Substitutions in a nanobody designed against a calcineurin-like phosphoesterase

The target was a calcineurin-like phosphoesterase domain-containing protein from the Terrabacteria group.

Target sequence: MKILAISDIEEEYLWGNFAAEKLEGVELILSCGDLAPEYLEFLVTMTNVPLLYVHGNHDQKYDFRPPQGCVCIDGSTASVLGLRIAGLGGSMRYKEGSHMYTEEDMCRRARRLDRQIRRQGGLDVFLTHAPAAGWGDLEDRAHLGFRCFNDILERWQPDLMFHGHVHGSYVRELPTETEHDCGTRIINAFGRAETIWPREEGEKMEAKERK

Starting nanobody, numbered sequentially along the chain: QVQLVESGGALVQPGGSLRLSCAASGFTFGIFVMRWYRQAPGKEREWVAAILTRSGPTTYEDSVKGRFTISRDDARNTVYLQMNSLKPEDTAVYYCAATEQRVFRPDIYFEQKEHWGQGTQVTVSS

Predicted complex (target, then binder):
Amino acid sequence: MKILAISDIEEEYLWGNFAAEKLEGVELILSCGDLAPEYLEFLVTMTNVPLLYVHGNHDQKYDFRPPQGCVCIDGSTASVLGLRIAGLGGSMRYKEGSHMYTEEDMCRRARRLDRQIRRQGGLDVFLTHAPAAGWGDLEDRAHLGFRCFNDILERWQPDLMFHGHVHGSYVRELPTETEHDCGTRIINAFGRAETIWPREEGEKMEAKERK
Amino acid sequence: QVQLVESGGALVQPGGSLRLSCAASGFTFGIFVMRWYRQAPGKEREWVAAILTRSGPTTYEDSVKGRFTISRDDARNTVYLQMNSLKPEDTAVYYCAATEQRVFRPDIYFEQKEHWGQGTQVTVSS
């Protein structure tokens, strides 16, 4: 299964210069948030590919203008094409508004989500906006990762975690992909990222610059 | 269960107009996108136009932009293709397609399924 993850930047490569071959073989689109709902609608219109999303901290517009044809999994699990997914959107709270959470508030959301993951029998992909604490976060308030995300990763050991929020162009030395101590591949989908699930046997993970 | 029935195909002179209809029935879940495709003799089926909702995005293949308009009537569960300034190159069987998004609760299990109509013949000839 080829998965396209998107976050934070509406890619001119896709939105302004769309061609069907650019998404050839993509079977699932996952949005990590902070994208215009019109961009998500464009992608599902042009590709006929399932699209699931969580909210970013700038997505208050979604509260009254959700993207049509896209499935919100923020605070929820989903099963699609045999893939078991769970989503937790939003960032660390730095001001008033929806889609921002204290660690304590996110931990409550994560505990509710944990019961849903148990009910679906496990987890293949964890979809978030913010990173897990210590795994691609920054030190300022807005870009702190959540510690409770590490609890989900350690408990369920999904193959993949996608997040956005942290801008890769300012941190060129940080890889776009890393491996969590529990074995989960953590992919920063800022802009876009493509990957294959499940991972083929004997395939080595390498950090590579995005195009 | 889901049925799509195209109508409105005809023989028309170059420069003429036609309106195709695609009536949809048998949906248990929501349809979120409808599309028109066409297939000329000896050619591969190609995408023509798509519509997400009544007020959502419409998109068109470049050769039909400005000549063709896709629209939807939710009350009738029908999609239209208004074809103006028709050219001999527009001669094809026109197919309607719809994507059904099937959602099962309380744990979200969902799948997408594409449904196709039987086609309607459009011939543009002197």

All structures and effects described here were predicted, and none rests on a binding measurement.

In round 1, the CDR2 substitution L52Y was predicted to be strongly deleterious. Binder L52 had rested against E41 on a target helix, whereas the variant could not be docked reliably. The larger, more rigid tyrosine may have fitted poorly beside the helix. The starting design remained the parent, the best design so far.

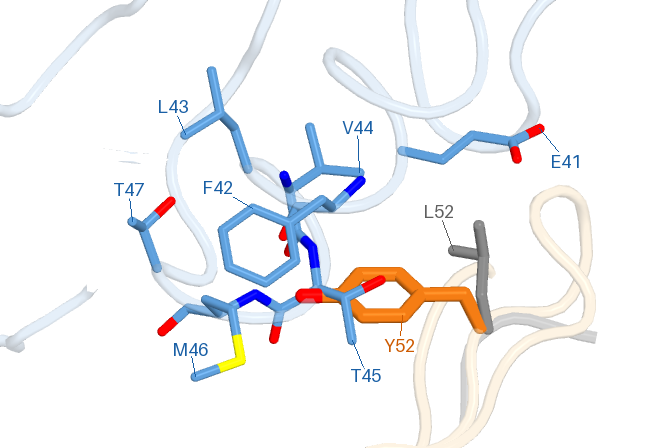
L52Y, overlaid on the parent's pose near target E41, V44 and T45, with the old side chain gray, the new one orange and target residues blue. Only one of the repeated predictions is pictured each time, with dashes for its possible hydrogen bonds; the text counts only contacts that most of the models share.

Round 2 combined Q112V and E114H in CDR3, and predicted affinity fell sharply. Q112 had hydrogen-bonded to the backbone of target N48 and lain against target P50, while E114 had also bonded to N48. Valine cannot make a side-chain hydrogen bond, but with two changes and an uncertain pose, neither could be singled out.

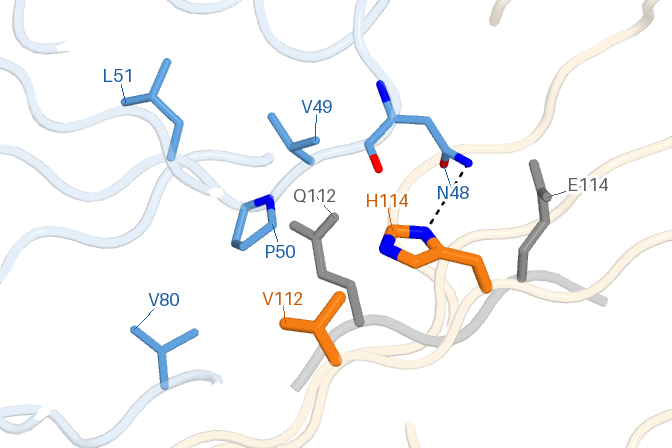
Q112V and E114H beside target N48, V49 and P50.

In round 3, R35G in CDR1 made the nanobody far less likely to bind, by the model. R35 had formed hydrogen bonds with target N48 and with the backbone of target V44 and T45, near the helix end. Glycine has no side chain to reach these groups, which probably explained why no dependable complex emerged.

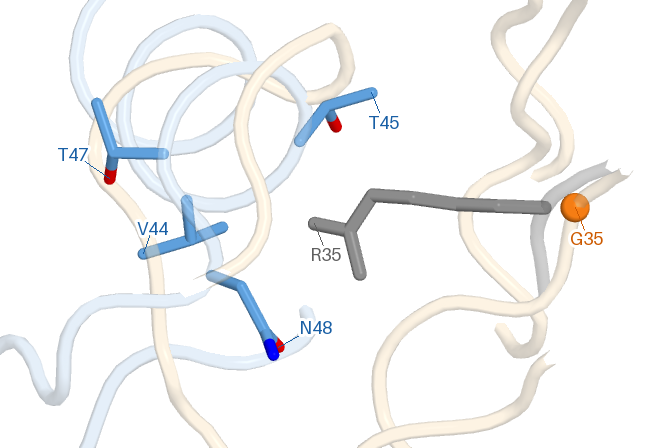
R35G, overlaid on the parent's pose, with target V44, T45, T47 and N48.

Round 4 paired P57R in CDR2 with Q112I in CDR3 and came out behind in the prediction. P57 had only grazed target E41, while isoleucine removed the amide with which Q112 bonded to the target N48 backbone. The variant's placement was too uncertain to show what either new side chain did.

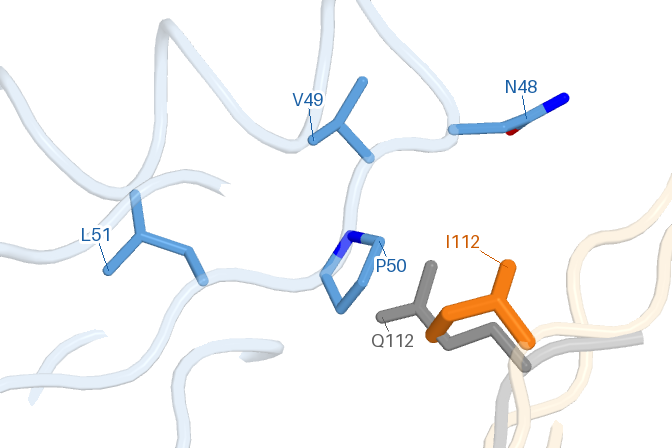
Q112I beside target N48, V49, P50 and L51.

The CDR3 substitution F110N, in round 5, was predicted to be very harmful. F110 had sat among the nonpolar target residues P50, L52, V71 and V80, with its backbone bonded to that of target S79. A small polar amide was presumably a poor match for this hydrophobic patch, and no reliable binding mode was found.

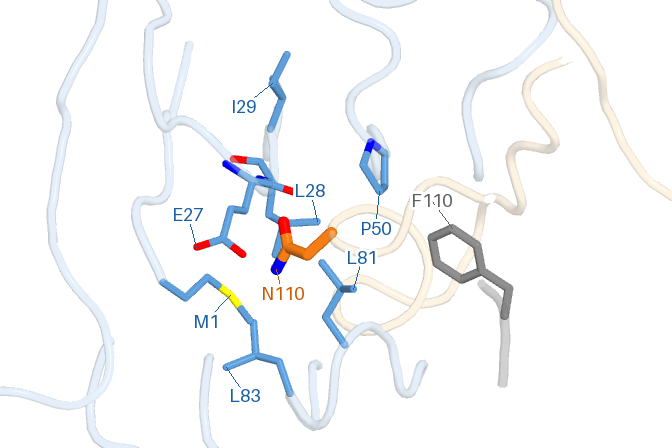
F110N, overlaid on the parent's pose, near target I29, P50 and L81.

With Q112F in round 6, predicted affinity fell. The ring lay against target V49 and P50, but the hydrogen bond to the N48 backbone was gone. Binder T59 and I108 gained contacts with target F42 and V71, respectively, while binder R35 lost its bond to target V44 and binder D107 lost its packing and salt bridge with target R119. Added nonpolar contact apparently did not repay the polar losses.

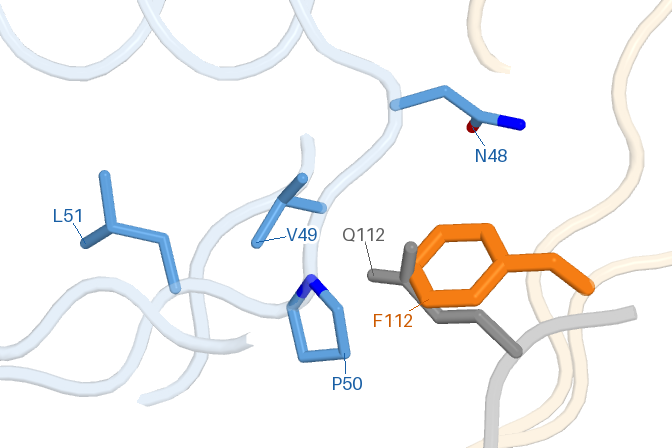
Q112F with target N48, V49 and P50.

Round 7 tested Q112I alone, which came out far behind in the prediction. Isoleucine could not supply glutamine's bond to target N48, and the variant had no well-defined pose. Since phenylalanine had cost less, branching close to the backbone may have been a further burden. The milder loss in round 4 suggested some compensation by P57R.

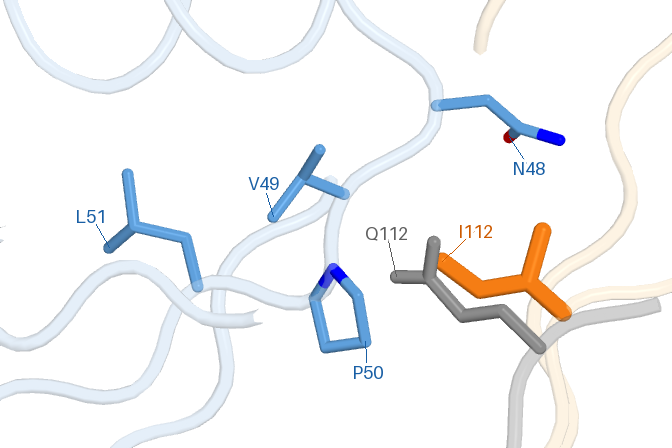
Q112I next to target residues N48 to L51.

In round 9's predecessor, round 8, L52V in CDR2 was predicted to be highly deleterious. Leucine's contact with target E41 gave way to an unresolved binding mode. With both smaller valine and larger tyrosine disfavored, the position seemed to depend on leucine's length and shape more than on hydrophobicity alone. The parent was still the starting design.

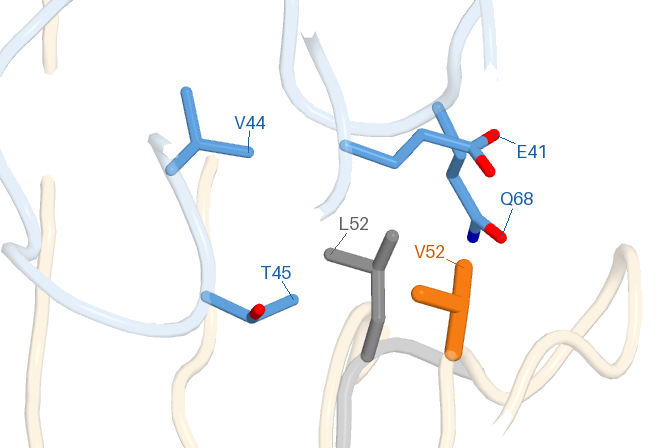
L52V with target E41, V44, T45 and Q68.

Round 9 introduced Y109R in CDR3, and predicted affinity rose. Both side chains made only marginal contact with target S79, and binder D107 ceased to pack against target R119, so the contacts did not explain the gain. Y109R was carried forward in the new parent.

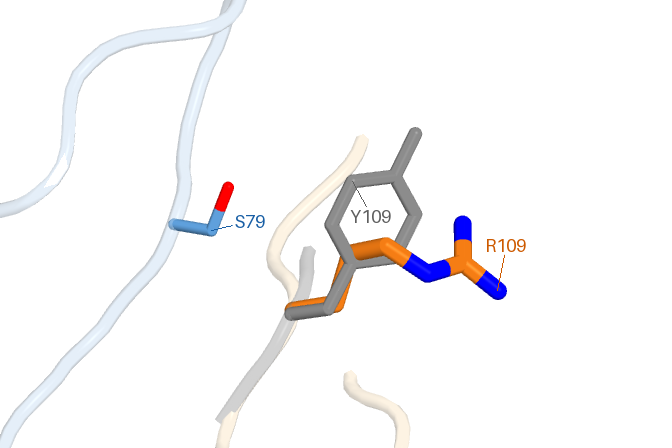
Y109R beside target S79.

In round 10, F32Y in CDR1 and P57Y in CDR2 were together predicted to be beneficial. Y32 kept phenylalanine's contacts with target V44 and G69 and added Q68. Where proline had scarcely reached target E41, Y57 lay across E41, F42 and T45. Binder L52 also gained contact with target T45, and binder R35 and S55 gained hydrogen bonds to target N48 and E41, respectively. Fuller coverage of the helix and nearby loop was a plausible cause, although neither substitution was isolated. Both were retained.

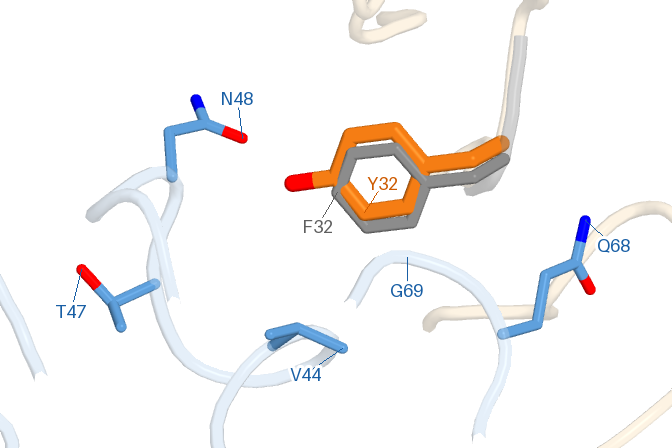
F32Y with target V44, N48, Q68 and G69.

F110I, in round 11, came out ahead in the prediction. In the parent's model, F110 touched target P50, V71 and V80 but no longer showed its earlier contact with target L52 or backbone bond to S79. I110 restored both and kept V71 and V80, though it gave up P50 and binder I108 lost contact with V71. The smaller hydrophobic side chain may have let CDR3 settle better along the target strand. This variant became the parent.

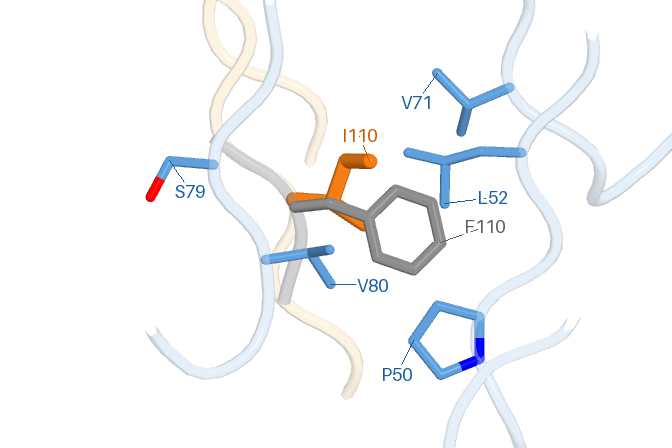
F110I among target P50, L52, V71, S79 and V80.

Round 12 placed F29D in CDR1, making the nanobody less likely to bind, by the model. Neither residue contacted the target consistently, so the interface offered no explanation. Phenylalanine may instead have supported the shape of its own loop. The substitution was dropped.

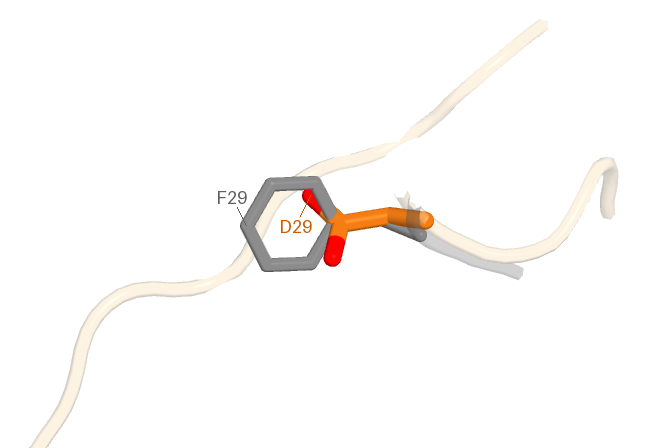
F29D, with no target residue near enough to be drawn.

In round 13, Y32T in CDR1 was predicted to be roughly neutral. Y32 had contacted target V44, Q68 and G69 and bonded to Q68 through its backbone, whereas threonine kept only G69. Binder S55 gained a hydrogen bond to Q68 as binder T53 lost one. Also lost were a bond from binder R35 to target N48 and the contact of binder Y57 with target F42. The ring at position 32 thus appeared dispensable in this background, but the parent kept Y32.

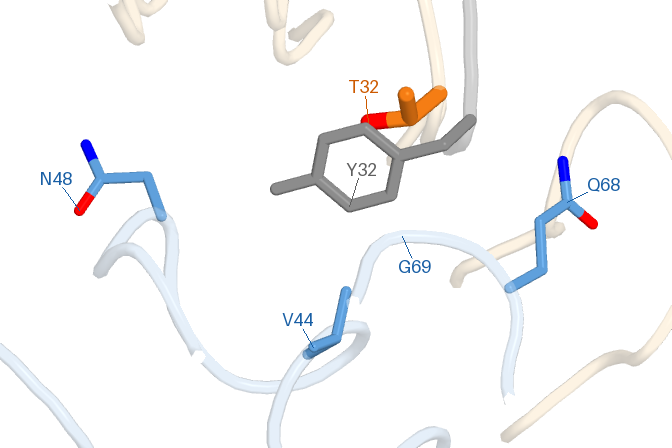
Y32T with target V44, N48, Q68 and G69.

Round 14 combined T53I in CDR2 with F104Y in CDR3, and the pair was predicted to be harmful. T53 had hydrogen-bonded to target Q68, which isoleucine merely brushed, and position 104 made no consistent contact before or after. Binder Y32 also lost its packing against Q68, and binder R35 lost a bond to target N48. Removal of the threonine hydroxyl was a plausible cause, but an effect of F104Y could not be excluded. Neither was kept.

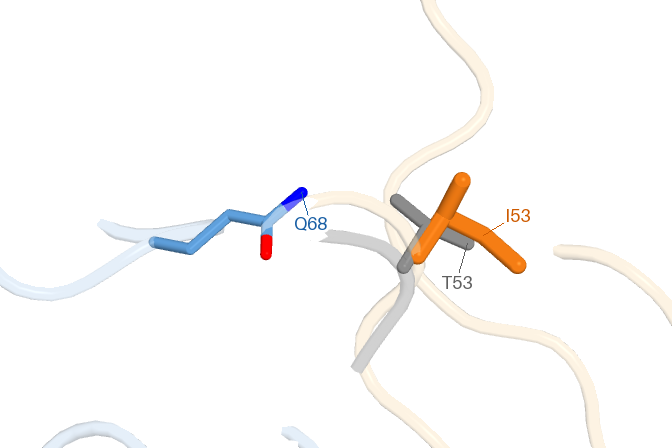
T53I beside target Q68.

After I108G in round 15, predicted affinity fell steeply. This CDR3 isoleucine had leaned on target A78 and paired its backbone with that of target S79, while the variant could not be placed with confidence. Glycine can still form backbone bonds, but lost packing and added flexibility probably undermined the pairing.

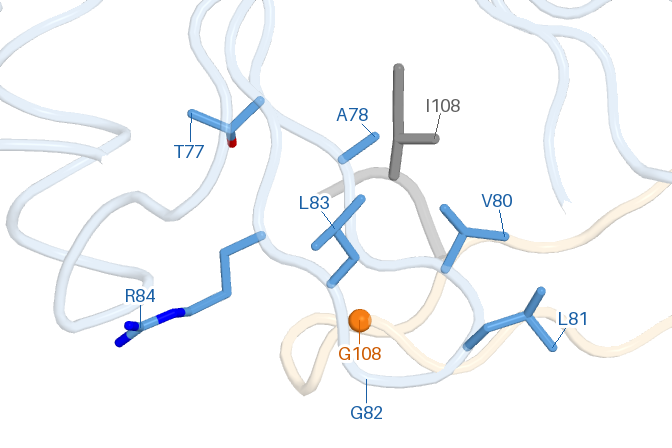
I108G, overlaid on the parent's pose, near target T77, A78 and V80.

Round 16 brought L52Q and S55N into CDR2 and left the design much less likely to bind, by the model. Binder L52 had packed against target E41, T45 and Q68, and the backbone of S55 had bonded to Q68. No trustworthy complex was obtained. The result agreed with the earlier sensitivity of position 52, although S55N may have contributed.

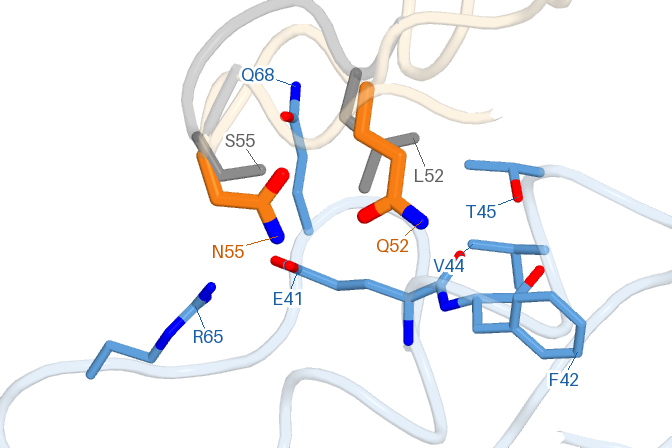
L52Q and S55N, overlaid on the parent's pose, with target E41, T45 and Q68.

In round 17, I110R was predicted to be severely deleterious. I110 had nestled against target L52, V71 and V80 while bonding to the S79 backbone, and the arginine variant had no reliable pose. As with asparagine, this nonpolar site appeared to reject a hydrophilic side chain.

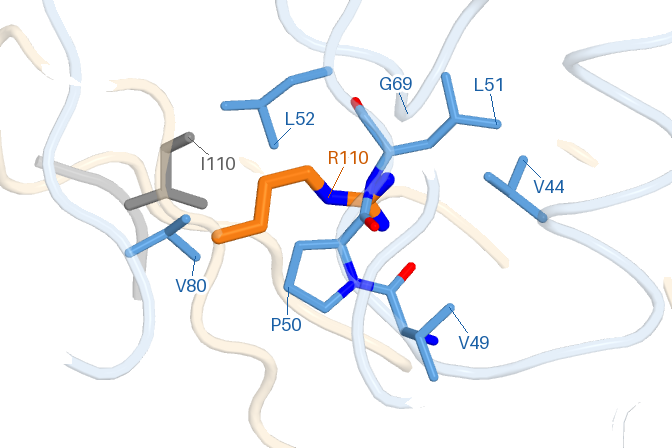
I110R, overlaid on the parent's pose, near target P50, L52 and V80.

The best design overall came from round 11. It carried F32Y, P57Y, Y109R and F110I and came out far ahead of the starting nanobody in the prediction.

Final sequence: QVQLVESGGALVQPGGSLRLSCAASGFTFGIYVMRWYRQAPGKEREWVAAILTRSGYTTYEDSVKGRFTISRDDARNTVYLQMNSLKPEDTAVYYCAATEQRVFRPDIRIEQKEHWGQGTQVTVSS

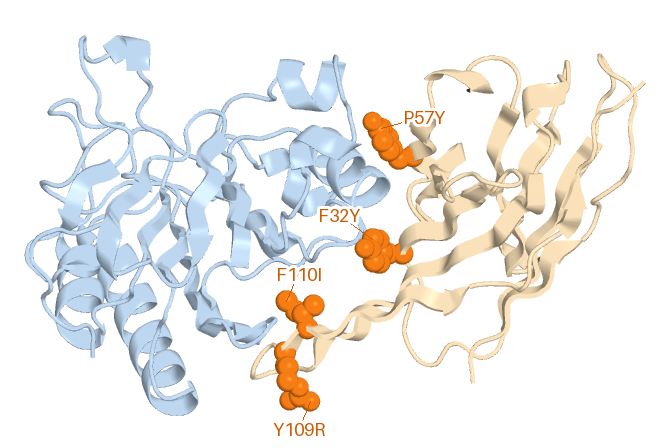
The final complex, with the target pale blue, the binder pale orange and the side chains from F32Y, P57Y, Y109R and F110I as orange spheres.

Taken together, the predictions favored a CDR3 that paired its backbone with target S79, supported by isoleucine at binder position 108 and a hydrophobic residue at 110, where isoleucine was preferred to phenylalanine. Around target N48 and the neighboring helix end, they favored long hydrogen-bonding side chains, notably binder R35 and Q112. Along the target helix bearing E41, F42 and T45, they favored leucine at binder position 52 and, on the evidence of paired substitutions only, tyrosine at 57, with threonine at 53 facing target Q68. Position 32 accepted either tyrosine or threonine, while R109 and F29 were preferred despite little or no target contact. The changes to avoid, by the model, were polar or charged residues at 110, nonpolar residues at 112, glycine at 35 or 108, and a larger or smaller side chain at 52.